A binder for this probable Fe(2+)-trafficking protein has to cover a chemically mixed surface. Methionines, prolines and aromatic rings lie among glutamines and charged side chains, spread over helices and loops. The problem is to bury the greasy parts without depriving the polar groups of partners. All the structures and outcomes here are computed, so they are predictions and not measurements.

The target sequence is: MTRTVLCRKYKEELPGLERPPYPGAKGEDIYNHVSQQAWGDWQKHQTLLINERRLNMMNAEDRKFLQGEMDKYLSGEEYAKADGYVPPAE

The starting design, a helical minibinder of 89 residues, is: SFILKLIRMAADNFREEFEKNEDLEQISGELLQFVMFIFDEIEKNPGEITKKIEKKLQKAFKKFLKNPEDKESVEEFLNKLEEIANEED

Predicted structure:
Amino acid sequence: MTRTVLCRKYKEELPGLERPPYPGAKGEDIYNHVSQQAWGDWQKHQTLLINERRLNMMNAEDRKFLQGEMDKYLSGEEYAKADGYVPPAE
Amino acid sequence: SFILKLIRMAADNFREEFEKNEDLEQISGELLQFVMFIFDEIEKNPGEITKKIEKKLQKAFKKFLKNPEDKESVEEFLNKLEEIANEED
């Protein structure tokens, strides 16, 4: 009944989302590559980040920061951190 | 307006999920993500909605963020999204 995806974060076939979380290329990427479990775990982590960093989600730079953290969290960022190239933050 | 359609879509989708009595914490986080997507679209398309509508959305979202995992807060935010989507009528 539930579709599965090869979850990018957990590296195994897991139940995927029933629809993209929102329209557009990013939503489609999540739909195809992120499991329900990984998406749910990100929701909890996102809430902690917003509270601890006191992010203002009406602020575009804070939304961009959160988007970057989402990409790292869902991508299995350990590989990207070991690979090492990140432009300096301004 | 495409932005108002997104606001309507958020209201409809998350009202449906809210009524299924699913994990409120997950619904809250997913709603947050959708509304952030809407704000990004607003910034890409200046003038697509009035500043009045944008401010109403901002105010509603700010209030929701104070208690995002509270059932009444989520429902109140959904009510506001529905209200905002209908104001262009």
């Amino acid at each position: 009944m539930t579709r599965t995806v090869l979850c990018r974060k957990y590296k195994e076939e897991l139940p995927g989302l029933e629809r993209p979380p929102y329209p557009g290329a990013k939503g489609e990427d999540i739909y195809n590559h992120v499991s329900q479990q990984a998406w749910g775990d990100w929701q909890k982590h996102q809430t902690l980040l917003i509270n601890e960093r006191r992010l203002n989600m009406m602020n575009a730079e804070d939304r961009k920061f959160l988007q970057g953290e989402m990409d790292k969290y869902l991508s299995g960022e350990e590989y990207a951190k070991a690979d090492g190239y990140v432009p300096p933050a301004e | 307006s495409f932005i108002l359609k997104l606001i309507r879509m958020a209201a409809d989708n998350f009202r449906e999920e809210f009524e299924k009595n699913e994990d409120l914490e997950q619904i809250s986080g997913e709603l947050l993500q959708f509304v952030m997507f809407i704000f990004d679209e607003i910034e890409k398309n200046p003038g697509e909605i009035t500043k009045k509508i944008e401010k109403k959305l901002q105010k509603a979202f700010k209030k929701f963020l104070k208690n995002p995992e509270d059932k009444e807060s989520v429902e109140e935010f959904l009510n506001k999204l529905e209200e905002i989507a209908n104001e262009e009528d």

Each variant makes a few swaps in the binder and is compared with the best design so far.

## E25R/E48A

What happens when the binder gives up two glutamates in E25R/E48A? E25, in helix 2, only grazes target K44, and E48 sits in a loop with no lasting contact.

The pair is predicted to destabilize the complex, so the starting design stays. Neither new residue holds the target, but the binder shifts, and its E30 loses hydrogen bonds to target W39 and Q43. Local contacts do not explain the shift.

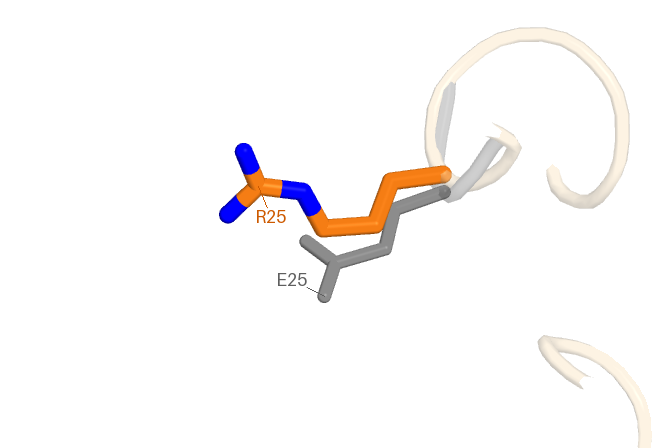
E25R, with the old binder laid onto the new pose, shows the old side chain in gray and the new in orange; target residues, blue in these close-ups, are too distant to appear. Throughout, dashed lines are the polar contacts of just the one model drawn; a bond that most other predictions lack is treated as absent in the text.

## F39L/Q58R/S73T

How does F39L/Q58R/S73T fare? Binder F39, in helix 2, brushes target M58 and R63. Binder Q58, in helix 3, rests on target M58, while S73 in helix 4 makes no contact.

This variant is predicted to stabilize the complex and becomes the best design so far. Binder L39 now packs against target R63, and binder R58 stays on target M58, despite bringing its positive charge near that same arginine. Leucine may fit the arginine's hydrocarbon stem better than a rigid ring, though no swap is isolated.

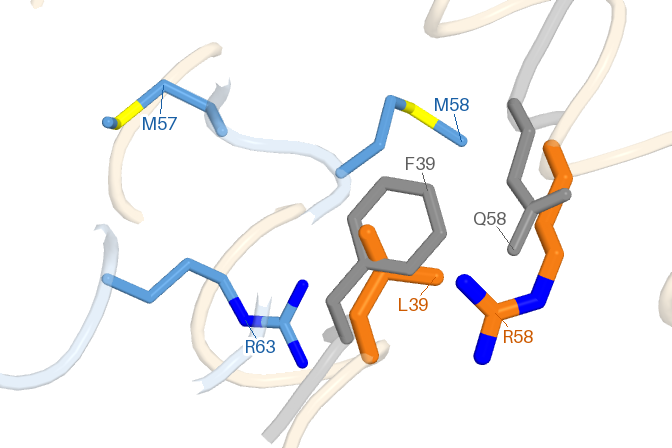
F39L and Q58R are shown with target M57, M58 and R63.

## E25R/F37Y

What does E25R/F37Y do? Binder E25 skims target K44, and binder F37, in helix 2, lies against target Y22 and P23.

Predicted stability is about unchanged, and the swaps are not kept. R25 finds no partner, and Y37 covers the same two target residues. Tyrosine presumably preserves the ring's packing, with its hydroxyl adding no contact here.

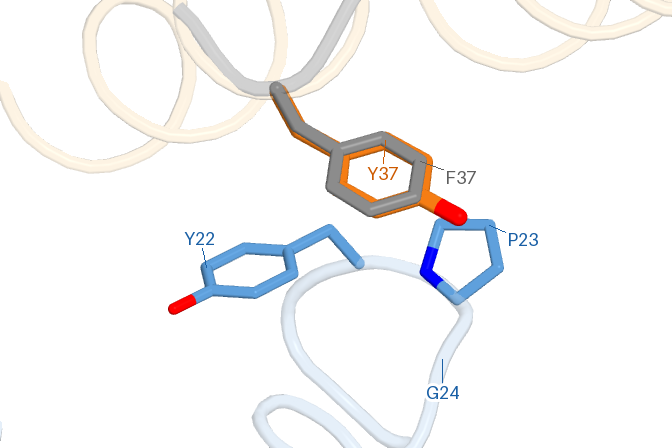
F37Y is shown beside target Y22, P23 and G24.

## Q33K/F37Y/R58Q

How does the complex respond to Q33K/F37Y/R58Q? Binder Q33, in helix 2, touches target W39 and hydrogen-bonds to target Q46. Binder F37 covers target Y22 and P23, and binder R58 leans on target M58.

The combination is predicted to destabilize the complex severely and is dropped. The binder can no longer be placed with confidence. Since tyrosine was just tolerated and glutamine at 58 is the original residue, suspicion falls on K33, which could bury a charge where a neutral amide sat.

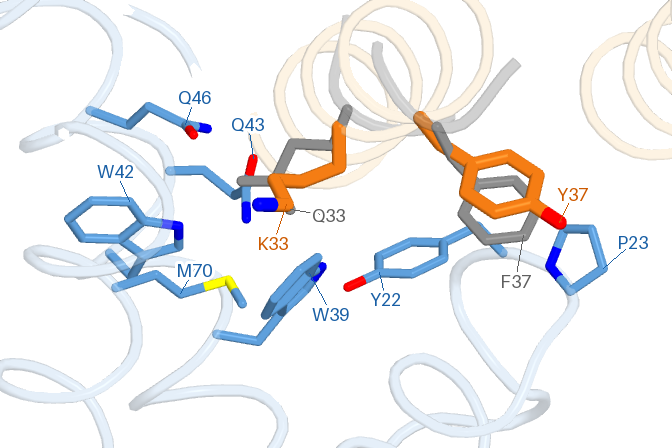
Q33K and F37Y are shown with target residues including Y22, P23, W39 and Q46.

## E30A/F61E

What follows from E30A/F61E? Binder E30, in helix 2, hydrogen-bonds to target W39 and Q43, while binder F61, in helix 3, lies on target M57 and M58.

These swaps are predicted to destabilize the complex and are discarded. A30 hardly reaches target Q43, and E61 makes no lasting contact. Alanine's side chain cannot accept a hydrogen bond from tryptophan, and a carboxylate is a poor cover for methionines, so either loss could matter.

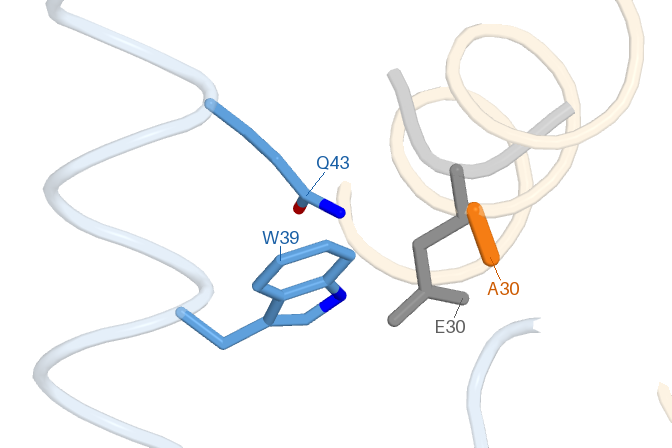
E30A is shown with target W39 and Q43.

## E16Q/Q33S

What is the effect of E16Q/Q33S? Binder E16, in helix 1, lightly touches target R19, and binder Q33 contacts target W39 and Q46.

The predicted stability barely moves, so the best design so far stands. Q16 makes no contact, but S33 hydrogen-bonds to target Q43 and Q46. Those bonds may offset the lost packing and the broken bond between binder E30 and target W39.

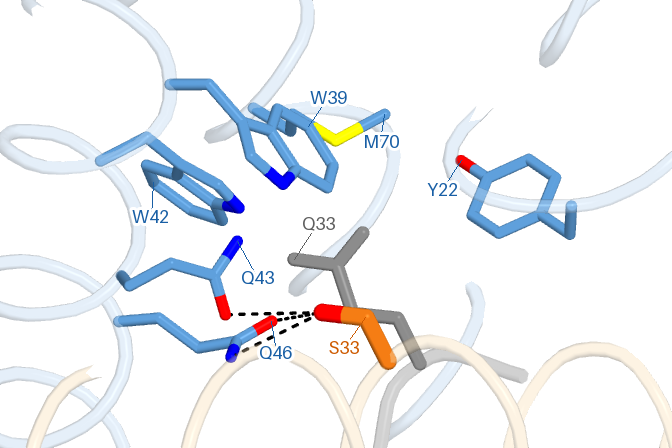
Q33S is shown among target residues including W39, Q43 and Q46.

## N13Y/L39D

Where does N13Y/L39D lead? Binder N13, in helix 1, touches target R19 and shares a backbone hydrogen bond with it. Binder L39 rests against target R63.

A large destabilization is predicted, with no reliable placement of the binder, and the variant is set aside. Tyrosine may crowd the target loop. Aspartate might seem a natural partner for arginine, but it removes nonpolar surface and is a poor helix former. The two effects cannot be separated.

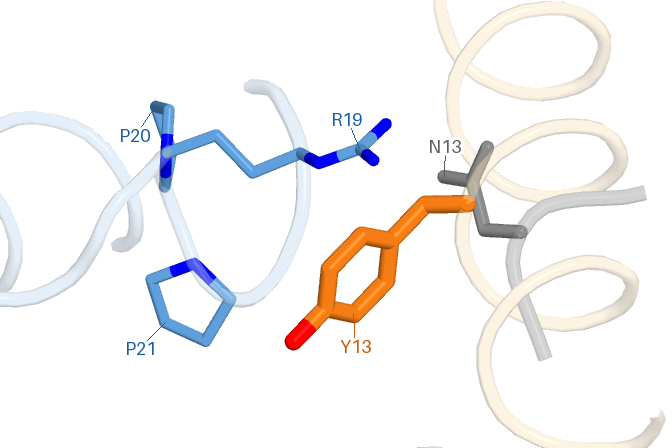
N13Y is shown beside target R19, P20 and P21.

## E17R/R58I

What comes of E17R/R58I? Binder E17, in helix 1, forms a salt bridge with target R19, close to target E18. Binder R58 lies on target M58, near target R63.

The variant is predicted to destabilize the complex and is not kept. I58 still covers the methionine and removes a like-charge pairing, but R17 loses touch with the target. The missing salt bridge is the likelier cause.

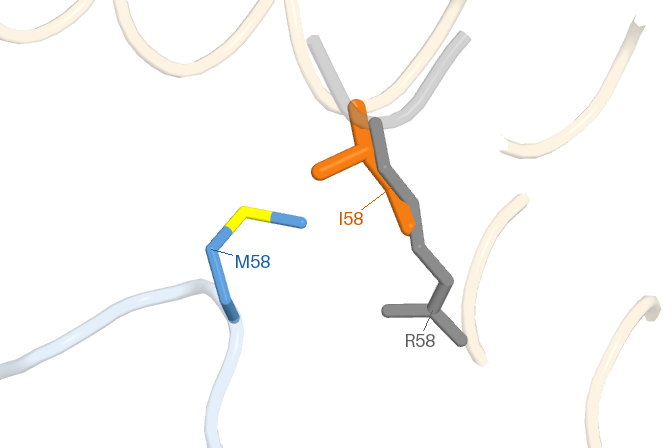
R58I is shown with target M58.

## Q26I/M36I

How do two isoleucines in helix 2, Q26I/M36I, perform? Binder Q26 grazes target W39, G40 and Q43, while binder M36 sits against target M57, R63 and L66.

Together they are predicted to stabilize the complex, giving a new best design so far. I26 settles on target G40 and K44, and I36 contacts target M57, R63 and Q67. Binder L32 also trades target Q46 for I50. Glycine leaves an exposed patch of helix that a nonpolar side chain can cover, which may explain part of the gain.

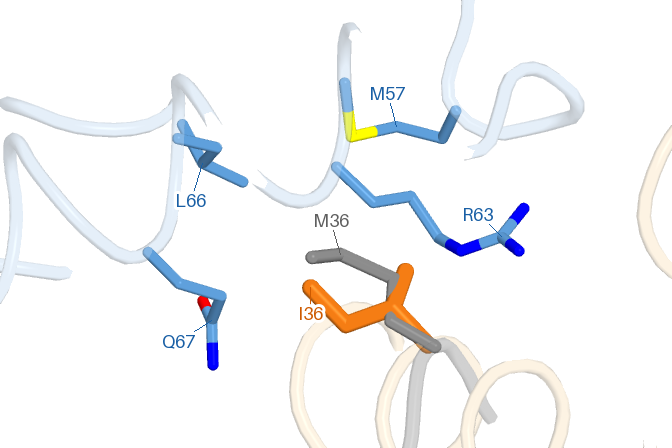
M36I is shown with target M57, R63, L66 and Q67.

## E25R/L39M

What about E25R/L39M? Binder E25 now lies against target K44, and binder L39 against target R63.

The complex is predicted to be about as stable as before, and neither swap is adopted. Both new residues keep those contacts, although R25 puts like charges together. Methionine probably substitutes for leucine's nonpolar surface, and the exposed charges may be screened by water.

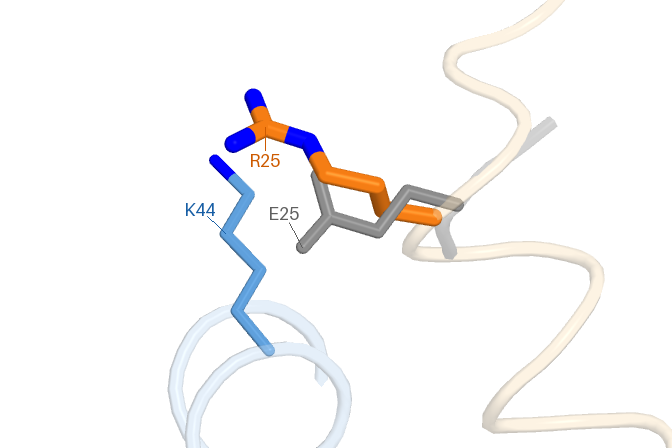
E25R is shown next to target K44.

## Q33M/F34N

What if neighbors in helix 2 trade polarity, as in Q33M/F34N? Binder Q33 touches target W39 and hydrogen-bonds to target Q46 and Q67. Binder F34 spans target P21, Y22 and P23.

The exchange is predicted to destabilize the complex and is rejected. M33 reaches target Y22, Q46, L66 and M70 but makes no hydrogen bonds. N34 bonds to the backbone of target P21 and touches Y22, yet no longer packs on either proline. The new contacts apparently do not repay the lost ones.

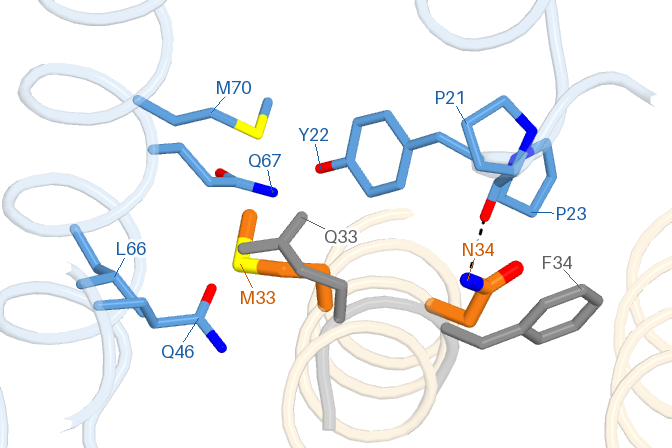
Q33M and F34N are shown with target residues including P21, Y22, P23, Q46 and M70.

## L6Y/I26K

How does L6Y/I26K turn out? Binder L6, in helix 1, rests on target P23, and binder I26 covers target G40 and K44.

Destabilization is predicted, so both original residues stay. Y6 keeps its proline contact and adds a hydrogen bond to the backbone of target P21, but K26 merely brushes target Q43. Binder E17 and E30 also lose their bonds to target R19 and W39. Lysine plausibly fits poorly beside the target's own lysine.

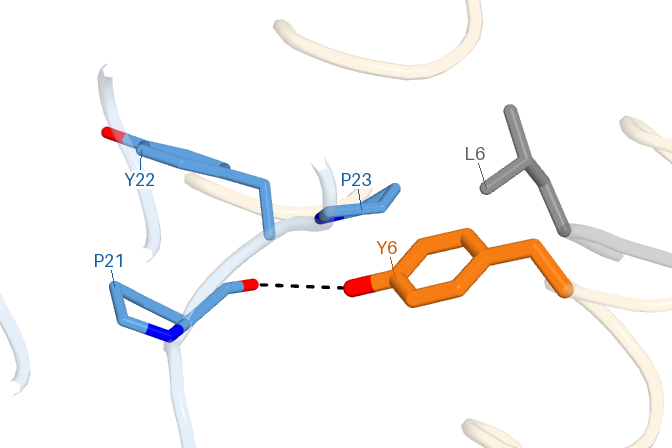
L6Y is shown with target P21, Y22 and P23.

## N13E/Q33S/I36M

What does N13E/Q33S/I36M bring? Binder N13 touches target R19, binder Q33 bonds to target Q46 and Q67, and binder I36 meets target M57, R63 and Q67.

The trio is predicted to destabilize the complex and goes no further. E13 scarcely reaches the arginine, S33 touches target W39 and bonds only to Q43, and M36 trades target Q67 for L66. Serine was tolerated earlier, when it kept a bond to target Q46, so the cost may lie in losing that bond or in the other swaps.

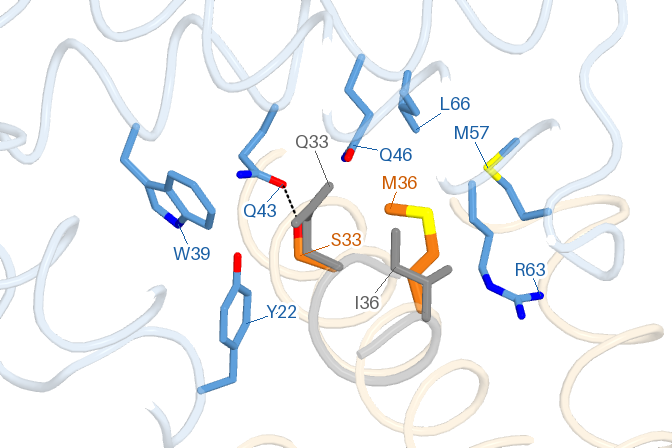
Q33S and I36M are shown with target residues including W39, Q43, Q46, M57 and R63.

## F37M/F61Y

What happens when two phenylalanines change in F37M/F61Y? Binder F37 lies on target Y22 and P23, and binder F61 on target M57 and M58.

The pair is predicted to destabilize the complex greatly and is abandoned. No trustworthy arrangement of the chains emerges. Methionine lacks a flat face to lay against proline, and tyrosine brings a hydroxyl to a greasy patch, so either could be responsible.

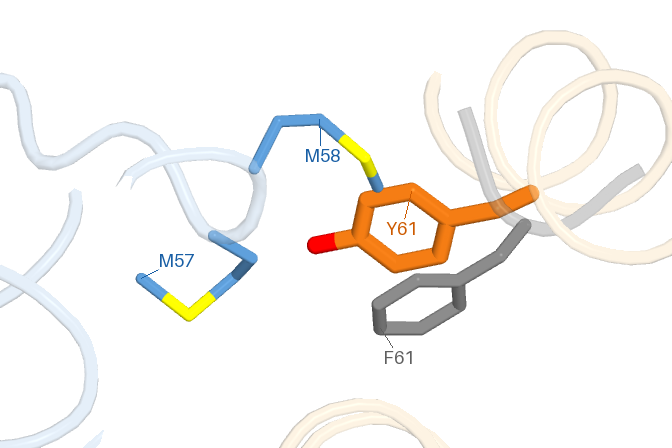
F61Y is shown with target M57 and M58.

## N13E/E25Y

How does N13E/E25Y compare? Binder N13 rests on target R19, and binder E25 on target K44.

Here the predicted destabilization is large, and the best design so far is retained. Both new residues keep their partners, though E13 forms no salt bridge. Binder I26 loses target K44, and binder L32 loses target M57. These modest changes do not account for so large an effect.

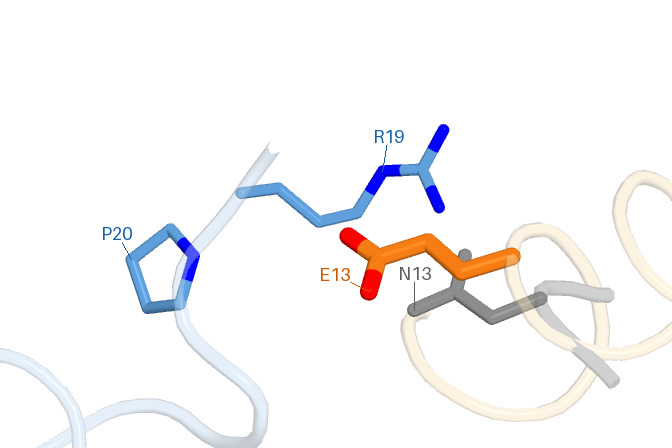
N13E is shown beside target R19 and P20.

## E22K/F37Y

What results from E22K/F37Y? Binder E22 lies in a loop with no steady target contact, while binder F37 covers target Y22 and P23.

This pairing is predicted to stabilize the complex and takes over as the best design so far. K22 stays clear of the target. Y37 keeps its packing and now hydrogen-bonds to the backbone of target P23, while binder Q33 gains a bond to target Y22. These bonds may help, but F37Y brought no gain in earlier combinations, so any benefit seems to depend on context or on K22.

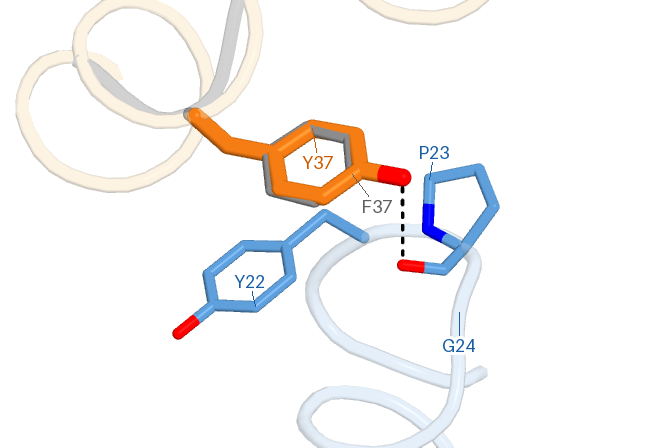
F37Y is shown with target Y22, P23 and G24.

## K20H/F34L

What does K20H/F34L change? Binder K20, in helix 1, grazes target E18, and binder F34 spans target P21, Y22 and P23.

The swaps are predicted to destabilize the complex and are left out. H20 makes no contact, and L34 holds only target Y22. As with asparagine, both proline contacts vanish, suggesting that position 34 needs a broad ring and not merely a nonpolar side chain.

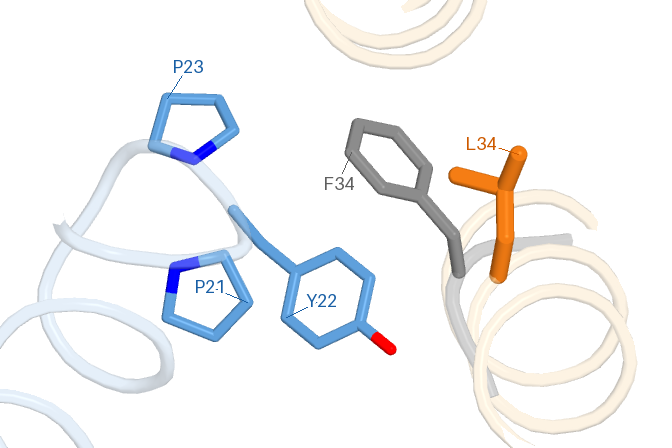
F34L is shown with target P21, Y22 and P23.

## L32K/R58K/F61Y

How does L32K/R58K/F61Y behave? Binder L32, in helix 2, sits against target I50 and M57. Binder R58 touches target M58, and binder F61 covers both methionines.

The variant is predicted to destabilize the complex sharply and is not adopted. K58 and Y61 keep their packing, but K32 only skims target Q46, T47 and I50. Binder E69 also loses a hydrogen bond to target T47. Putting a charge on a nonpolar patch is a likely cause, although F61Y has now appeared in two large losses.

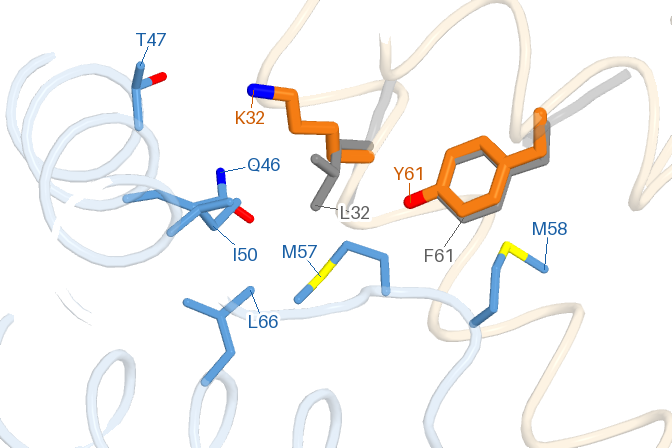
L32K and F61Y are shown with target residues including I50, M57 and M58.

## What the target favors

The best design overall carries E22K/Q26I/M36I/F37Y/F39L/Q58R/S73T. It is predicted to form a far more stable complex than the starting design, with a confidently modelled interface.

Its sequence is: SFILKLIRMAADNFREEFEKNKDLEIISGELLQFVIYILDEIEKNPGEITKKIEKKLRKAFKKFLKNPEDKETVEEFLNKLEEIANEED

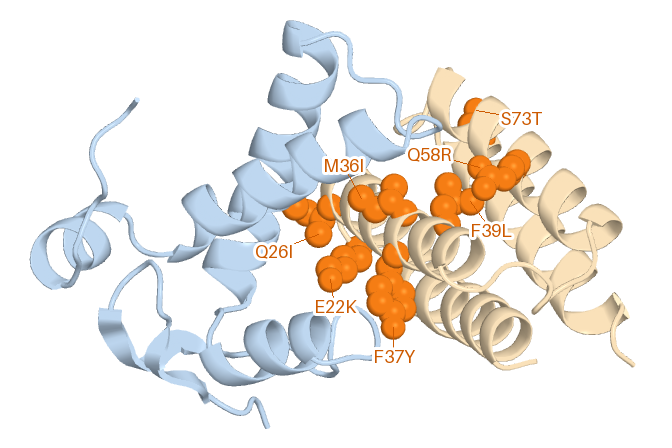
The final complex shows the target in pale blue, the binder in pale orange and the side chains changed from the start as orange spheres.

The predictions favor an interface centered on binder helix 2, with aromatic rings at 34 and 37 over the target's P21–P23 loop. They favor nonpolar binder residues at 26 against target G40 and K44, at 32 against I50 and M57, at 36 and 39 against R63, and at 61 against M57 and M58.

Among polar contacts, they favor a neutral hydrogen-bonding residue at binder position 33, facing target Q46, and glutamate at 30, facing target W39. Acidic binder residues at 16 and 17 pair with target R19, and those at 40 and 43 with target R63, though the latter two were never varied.

Because swaps always came in groups, the warnings are inferences. The predictions argue against charges at binder positions 26, 32, 33, 39 and 61, against losing the rings at 34 and 37, and against arginine at 17, tyrosine at 61, or tyrosine or glutamate at 13.